# Substitutions in a nanobody directed at a bacterial phosphotransferase

Target sequence (a bacterial phosphotransferase, or possibly one domain of it): MEEERSGKIIVHVDHDLADLIPGYLANRKKDIAAIKEALDKKDMATIRIIGHSMKGSGGGYGFESITDIGRIMEKAAKENNSEDIYLQMTRLDDYLHRLDIVYE

Starting nanobody (VHH) sequence: AVQLQASGGGFVQPGGSLRLSCAASGFTFSSPIMGWFRQAPGKEREFVSYIYLRLDLTYYADSVKGRFTISRDNSKNTVYLQMNSLRAEDTATYYCAKNTGNTPLSSPSGYKYWGQGTQVTVSS

In silico complex, binder last:
């Protein structure tokens, strides 16, 4: 469950997943760069694939916002809606910046 | 408290240029998004541009795309709007605003903090 406290987004993650989290989050930062490059090239197919991947993976780690961002990103790419893609990029970057993980 | 001050407006002939500044101060931990809006007499406030400061991601209204450029200095507290190829229809009071996160970025409703406006008048 995600909760906000003092400008941070706190996510409780099973300690058994701790070794996977840094790599997972690093890949989300790479996704931001890949989406920006794809927008410059008007490559909606790449953006759709990235969105689909985030939609499918976020919930497994307790990152409900990543799942939601991925869902909206995939839909926006299918609709050629660059404004929503820009919004979801800012949401993803802000989420990653504010994320504070508590392992349990 | 967040405080915003827009400046740099003035009178200019069609085809001319102006550079607006927006200085921001005060505490904030919300989304680092700054926007420019404008309001002509008798009209609703309309979106011009925004910038997401952490990544320098910029977005523009169709009516200004290619003519206006939003930017910031190396400090994270001042944004600019470079307005080129100005037209009479650009005449308006220009406002800068700060978004508080996860809200519409192209609508006044998405911005909580607003500066005083600066007048831009494009006329022969």

The site lay on a helical face of the target, where Tyr86, Leu87, Met89 and Thr90 were flanked by Glu83 at one end and Asp93, Asp94 and His97 at the other. The starting binder met it mainly through its CDR2 and CDR3 loops. Residues are numbered sequentially along each chain, not by an antibody scheme, and belong to the binder unless assigned to the target. All structures and binding outcomes were computed, not measured. Each step modified the incumbent, the best design up to that point, and was compared with it.

## Step 1: I33V and T100V

In models of the complex, the I33V/T100V variant bound more favorably than the starting design and became the incumbent. Ile33 in CDR1 had grazed target Thr90, whereas the smaller Val33 made no persistent contact. Neither threonine nor valine at CDR3 position 100 engaged the target, so the contacts did not explain the gain.

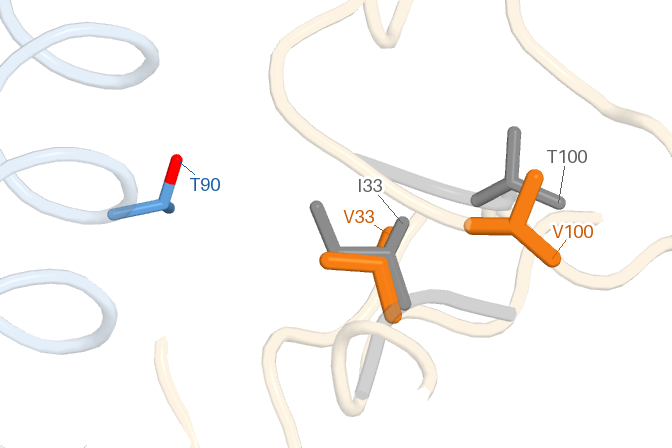
I33V and T100V near target Thr90, with old side chains gray, new ones orange and target residues blue. Each close-up shows one of several predicted models, with close polar atoms joined by dashes; the text follows the consensus of the predictions, so the two can differ.

## Step 2: N102L and P104R

With N102L and P104R in CDR3, the binder was predicted to hold the target more firmly, and both were kept. Asn102 had only brushed target Arg91, while Leu102 packed against target Asp94. Position 104 had no lasting contact before or after, and Arg54 lost its salt bridge to target Asp94. The leucine's packing may have outweighed that loss, although neither substitution was tested alone.

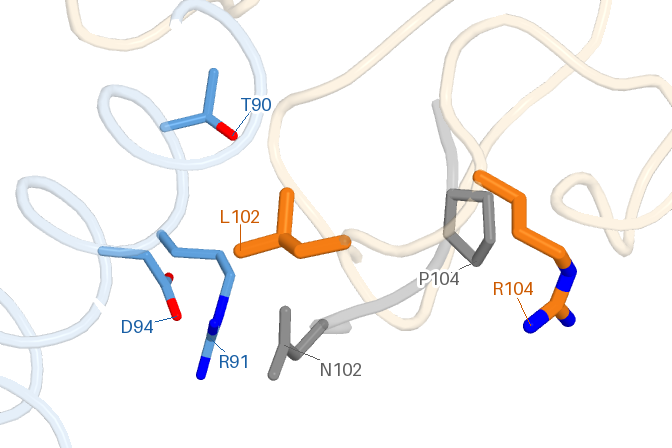
N102L and P104R with target Thr90, Arg91 and Asp94.

## Step 3: Y52G

The prediction for Y52G was greatly reduced binding, and the incumbent stood. Tyr52 in CDR2 had rested on target Thr90 and Asp93, hydrogen bonding to that aspartate and to the backbone of target Asp94. The variant could not be placed reliably, probably because glycine offered neither a ring for packing nor a hydroxyl.

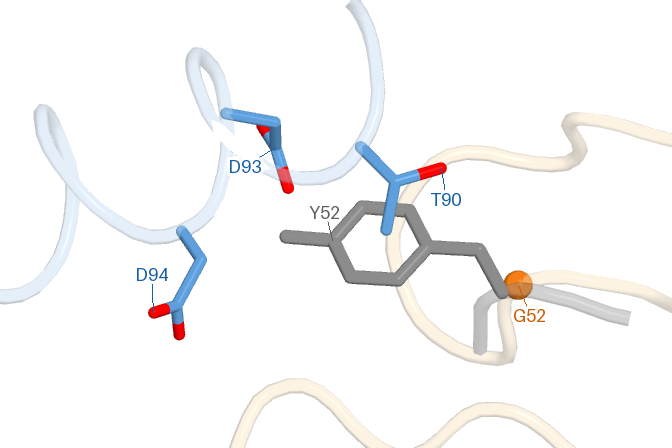
Y52G with target Thr90, Asp93 and Asp94.

## Step 4: R54N and L105F

Under R54N and L105F, predicted affinity fell sharply, and the pair was discarded. Arg54 in CDR2 had formed a salt bridge with target Asp93 and had both packed and hydrogen bonded with target His97. Leu105 in CDR3 had lain against target Leu87. No dependable binding mode emerged, which could reflect the lost charge, the bulkier ring or both.

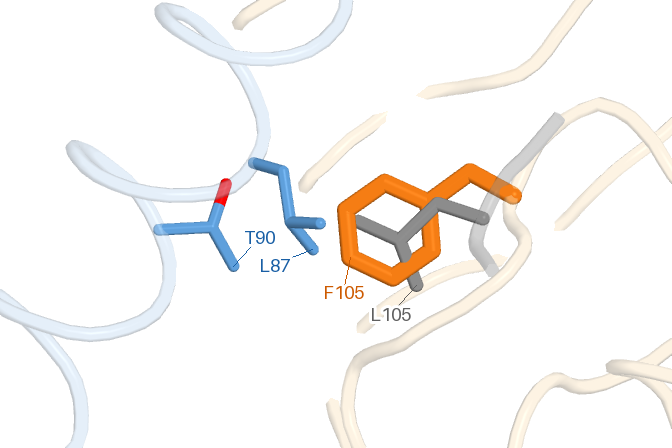
L105F with target Leu87 and Thr90.

## Step 5: P32A

In the modelled complex, the P32A variant bound more favorably than the incumbent and replaced it. Neither residue at this CDR1 position made steady contact, but the binder shifted on the target, and Tyr52 lost its hydrogen bond to the backbone of target Asp94. Removing proline's backbone constraint may have allowed a better fit.

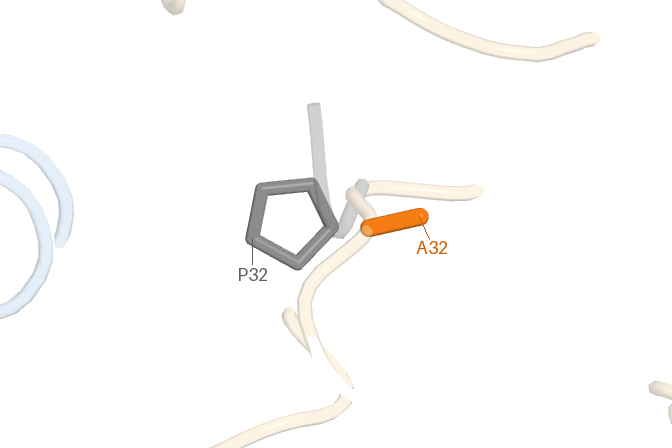
P32A, with no target residue close enough to be drawn.

## Step 6: L55I and L105Q

With L55I and L105Q, the binder was expected to hold the target less firmly, and neither was kept. Ile55 in CDR2 preserved the leucine's packing on target Asp93 and added a backbone hydrogen bond to target Lys36. Gln105 only skimmed target Leu87 and Thr90, where Leu105 had packed. Weaker nonpolar contact was a plausible cause, though it was not isolated.

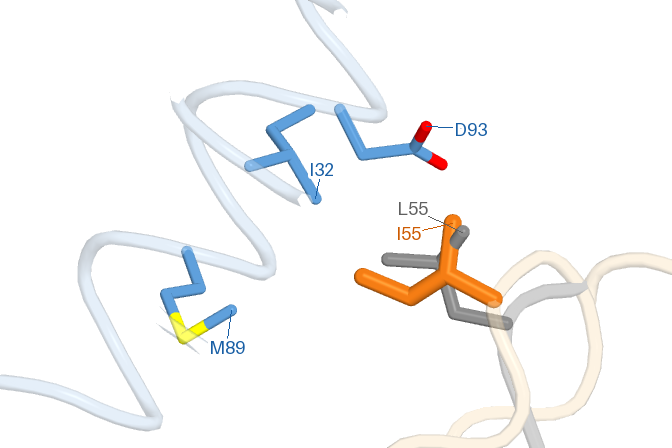
L55I with target Ile32, Met89 and Asp93.

## Step 7: Y50N

Y50N was predicted to reduce binding and was set aside. Tyr50 in CDR2 had lightly touched target Tyr86 and Leu87, whereas Asn50 packed and hydrogen bonded with target Tyr86. That target residue also gained backbone hydrogen bonds with Tyr52 and Leu57 and packing from Leu105, which left target Thr90. These added contacts did not explain the decline; the Tyr50 ring may have supported neighboring binder residues.

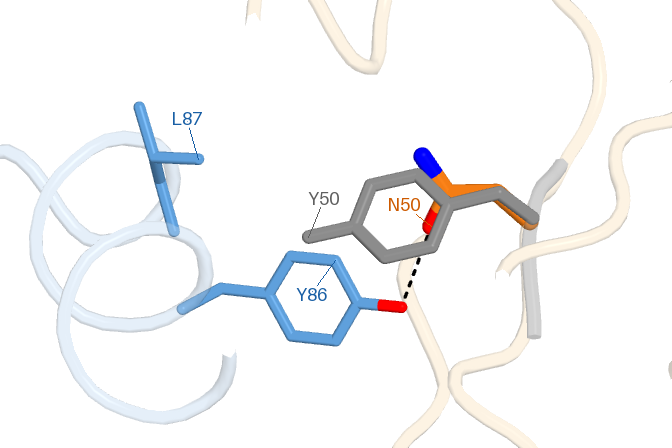
Y50N with target Tyr86 and Leu87.

## Step 8: S30D and L53G

Under S30D and L53G, computed affinity moved downward, and the incumbent remained. Neither position 30 in CDR1 nor position 53 in CDR2 contacted the target consistently, before or after. The cost may have been indirect, with glycine perhaps loosening the loop between Tyr52 and Arg54.

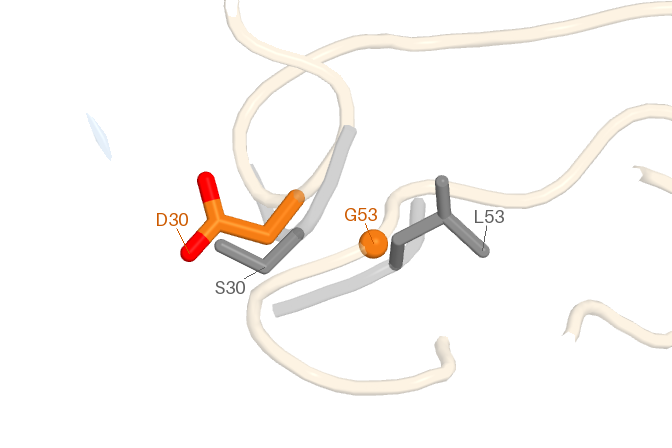
S30D and L53G, with no target residue near enough to be shown.

## Step 9: A32P and L53G

When modelled with the target, the A32P/L53G variant bound less favorably than the incumbent and was dropped. Both positions remained without steady contact. Tyr52 regained its hydrogen bond to the backbone of target Asp94, while Leu105 lost its packing on target Thr90. Because A32P undid an earlier gain, the decline could not be assigned to L53G.

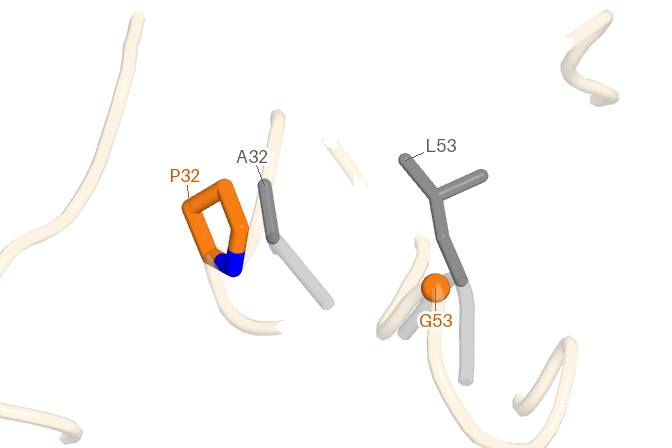
A32P and L53G, with no target residue close enough to appear.

## Step 10: L102D

With L102D, the binder held the target less firmly in the prediction, so leucine stayed. Leu102 had packed against target Thr90 and Asp94, whereas Asp102 merely grazed target Arg5. New packing appeared between Leu55 and target Ile32, Thr103 and target Leu87, and Tyr113 and target Glu2. The carboxylate was probably repelled by the acidic end of the site, at the expense of the leucine's packing.

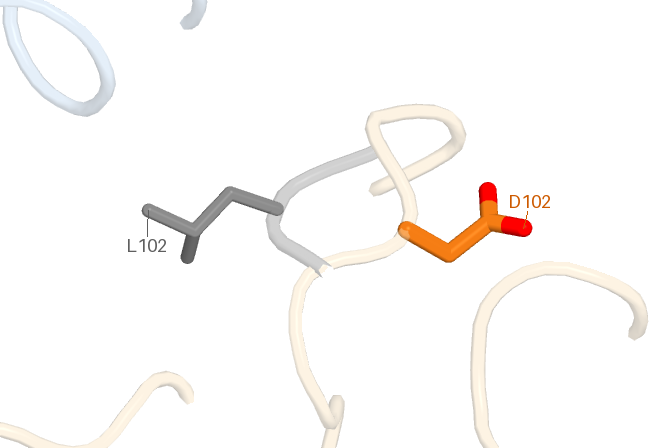
L102D, with the old binder laid onto the new pose and no target residue close enough to be drawn.

## Step 11: R54K and T58V

For R54K with T58V, the prediction was a large loss of binding, and both were rejected. Arg54 had paired with target Asp93 and packed on target His97, while Thr58 in CDR2 had brushed target Tyr86. The variant had no reliable placement. Lysine kept the charge but lacked arginine's reach and flat guanidinium group, which may have mattered, as may T58V.

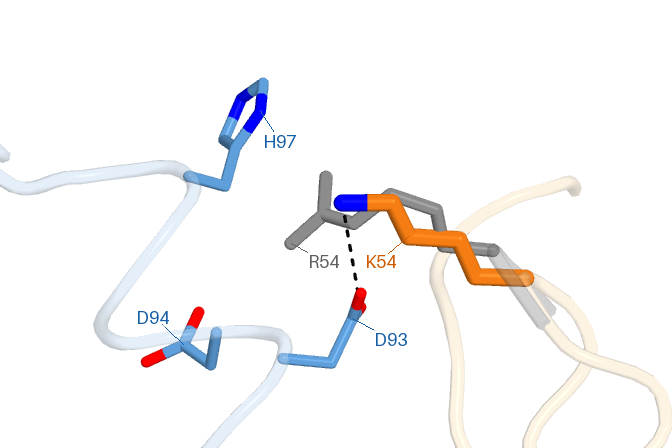
R54K with target Asp93, Asp94 and His97.

## Step 12: R54T and L102K

Under R54T and L102K, predicted affinity declined, and the incumbent was retained. Thr54 scarcely reached target Asp93 and His97, forfeiting the arginine's salt bridge and packing. Lys102 packed on target Thr90 and Asp94 as leucine had, and added a salt bridge to the latter. That new ion pair apparently did not make up for the arginine.

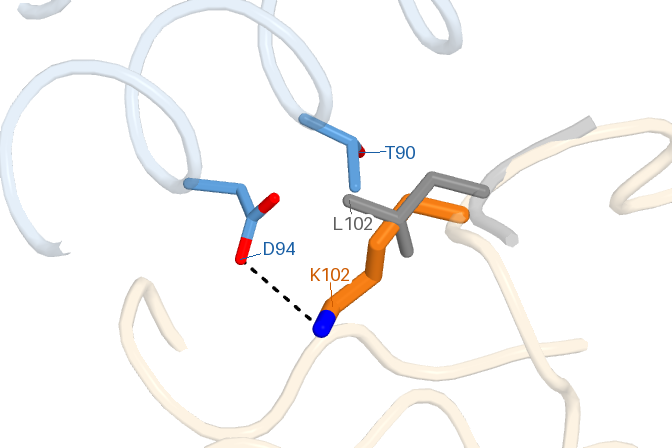
L102K with target Thr90 and Asp94.

## Step 13: Y52K

In the computed complex, the Y52K variant bound far less favorably than the incumbent and was discarded. Tyr52 had packed on target Thr90 and Asp93 and hydrogen bonded to the latter; with lysine, the binder's position became uncertain. A positive charge near the target's aspartates thus seemed no replacement for the ring and hydroxyl.

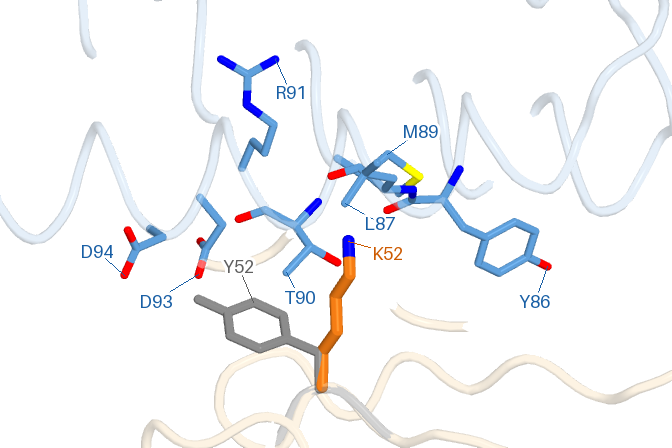
Y52K laid onto the earlier design's pose, with target residues including Thr90, Asp93 and Asp94.

## Step 14: Y52E and L57F

With Y52E and L57F, the binder was predicted to hold the target much less firmly, and neither was adopted. Tyr52 had engaged target Thr90 and Asp93, and Leu57 in CDR2 had sat against target Tyr86 and Met89. No trustworthy arrangement was found for the variant. Glutamate removed the ring and probably faced repulsion from target Asp93, leaving the phenylalanine's share unknown.

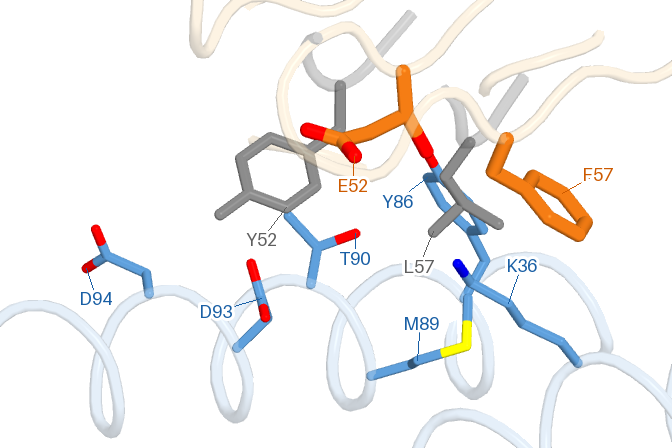
Y52E and L57F with target residues including Tyr86, Met89, Thr90 and Asp93.

## Step 15: Y50L and R54K

Y50L with R54K was predicted to reduce binding severely and was not kept. Tyr50 had grazed target Tyr86 and Leu87, and Arg54 had engaged target Asp93 and His97. The variant could not be positioned with confidence. This repeated result with Lys54 suggested that charge alone was insufficient, although position 50 had also proved sensitive.

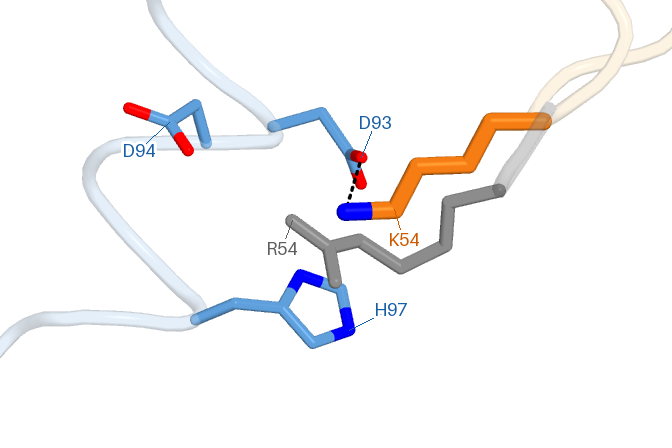
R54K beside target Asp93, Asp94 and His97.

## Step 16: S106T

Under S106T, computed affinity was essentially unmoved, and serine stayed. Thr106 in CDR3 preserved the hydrogen bond to target Glu83 and also packed against it, while Leu105 lost its packing on target Thr90. Either small hydroxyl side chain appeared to suit the target's carboxylate.

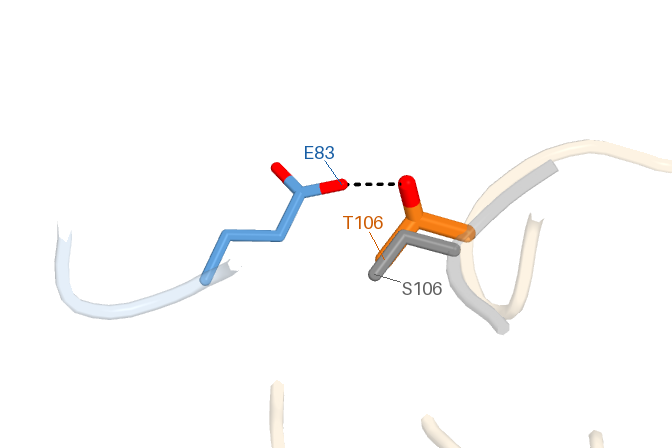
S106T with target Glu83.

## Step 17: L55K and L57F

In models of the complex, the L55K/L57F variant bound far less favorably than the incumbent and was rejected. Leu55 had packed on target Asp93, and Leu57 on target Tyr86 and Met89. No reliable binding mode remained, as in the earlier L57F variant. The larger ring may have crowded the helix, but a cost from lysine could not be excluded.

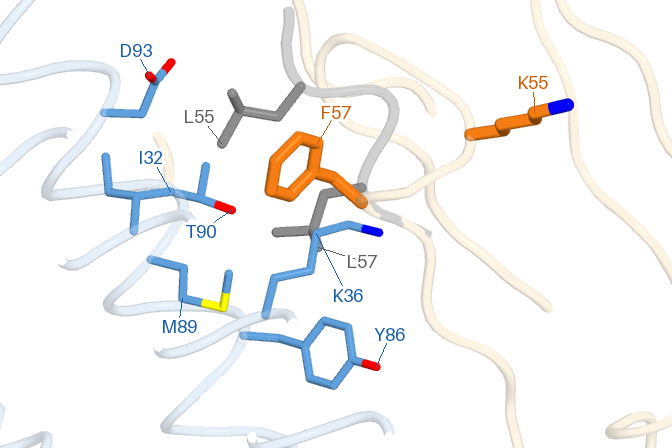
L55K and L57F laid onto the earlier design's pose, with target residues including Lys36, Tyr86, Met89 and Asp93.

## Step 18: Y59K

With Y59K, the binder's predicted hold on the target was much weaker, and tyrosine was retained. Tyr59 in CDR2 had packed against target Glu83 and Tyr86, whereas Lys59 only brushed target Ser82 and Glu83. Arg54 gained packing on target Asp93, and Leu105 lost it on target Thr90. Lysine formed no salt bridge, and the broad aromatic surface was probably worth more than a complementary charge.

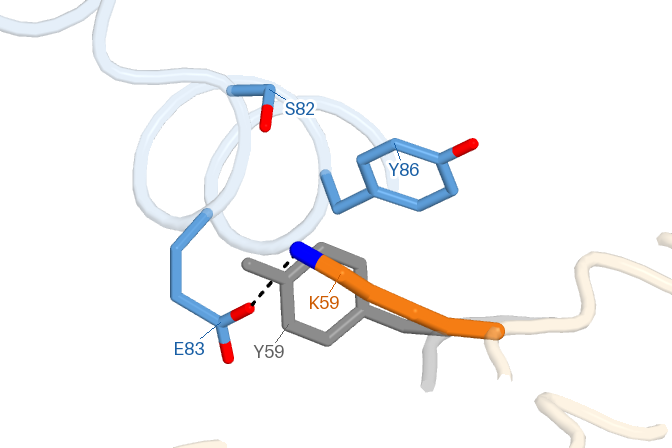
Y59K with target Ser82, Glu83 and Tyr86.

## The design carrying P32A, I33V, T100V, N102L and P104R

The best design overall was the incumbent from step 5, which was predicted to bind far better than the start and had a confidently modelled interface.

Final sequence: AVQLQASGGGFVQPGGSLRLSCAASGFTFSSAVMGWFRQAPGKEREFVSYIYLRLDLTYYADSVKGRFTISRDNSKNTVYLQMNSLRAEDTATYYCAKNVGLTRLSSPSGYKYWGQGTQVTVSS

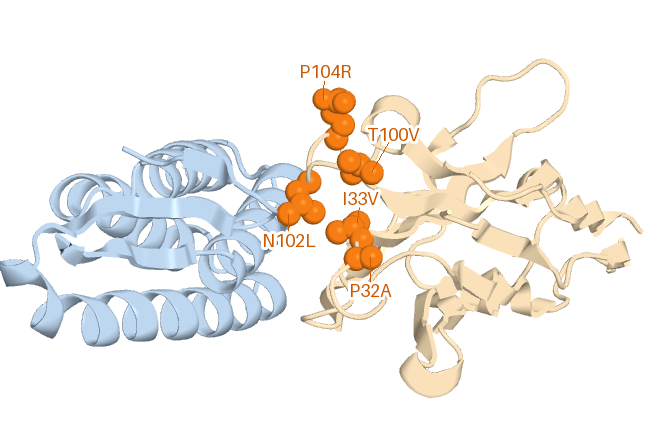
The whole final complex, with the target pale blue, the binder pale orange and side chains that differ from the start as orange spheres.

The predictions favored an interface carried by CDR2. The clearest preferences, each supported by single substitutions, were for tyrosine at position 52, against target Thr90 and Asp93, and at position 59, against target Glu83 and Tyr86. Paired substitutions pointed less directly to arginine at 54 for target Asp93 and His97, and to leucines at 55 and 57 for packing along the helix.

In CDR3, the favored design set Leu102 on target Thr90 and Asp94 and Leu105 on target Leu87 and Thr90, while serine or threonine at 106 supplied a hydroxyl for target Glu83. Outside the main contacts, alanine was preferred to proline at 32 and tyrosine to asparagine at 50, and both variants with glycine at 53 fared worse.

The predictions argued against acidic residues near target Asp93 and Asp94, and against trading the interface tyrosines for lysine merely because the site was acidic. Variants with phenylalanine at 57 or 105 also did poorly, though always alongside another substitution. Extra hydrogen bonds or salt bridges did not ensure a gain, and the favored designs kept their aromatic and leucine packing together with the Arg54 salt bridge to target Asp93.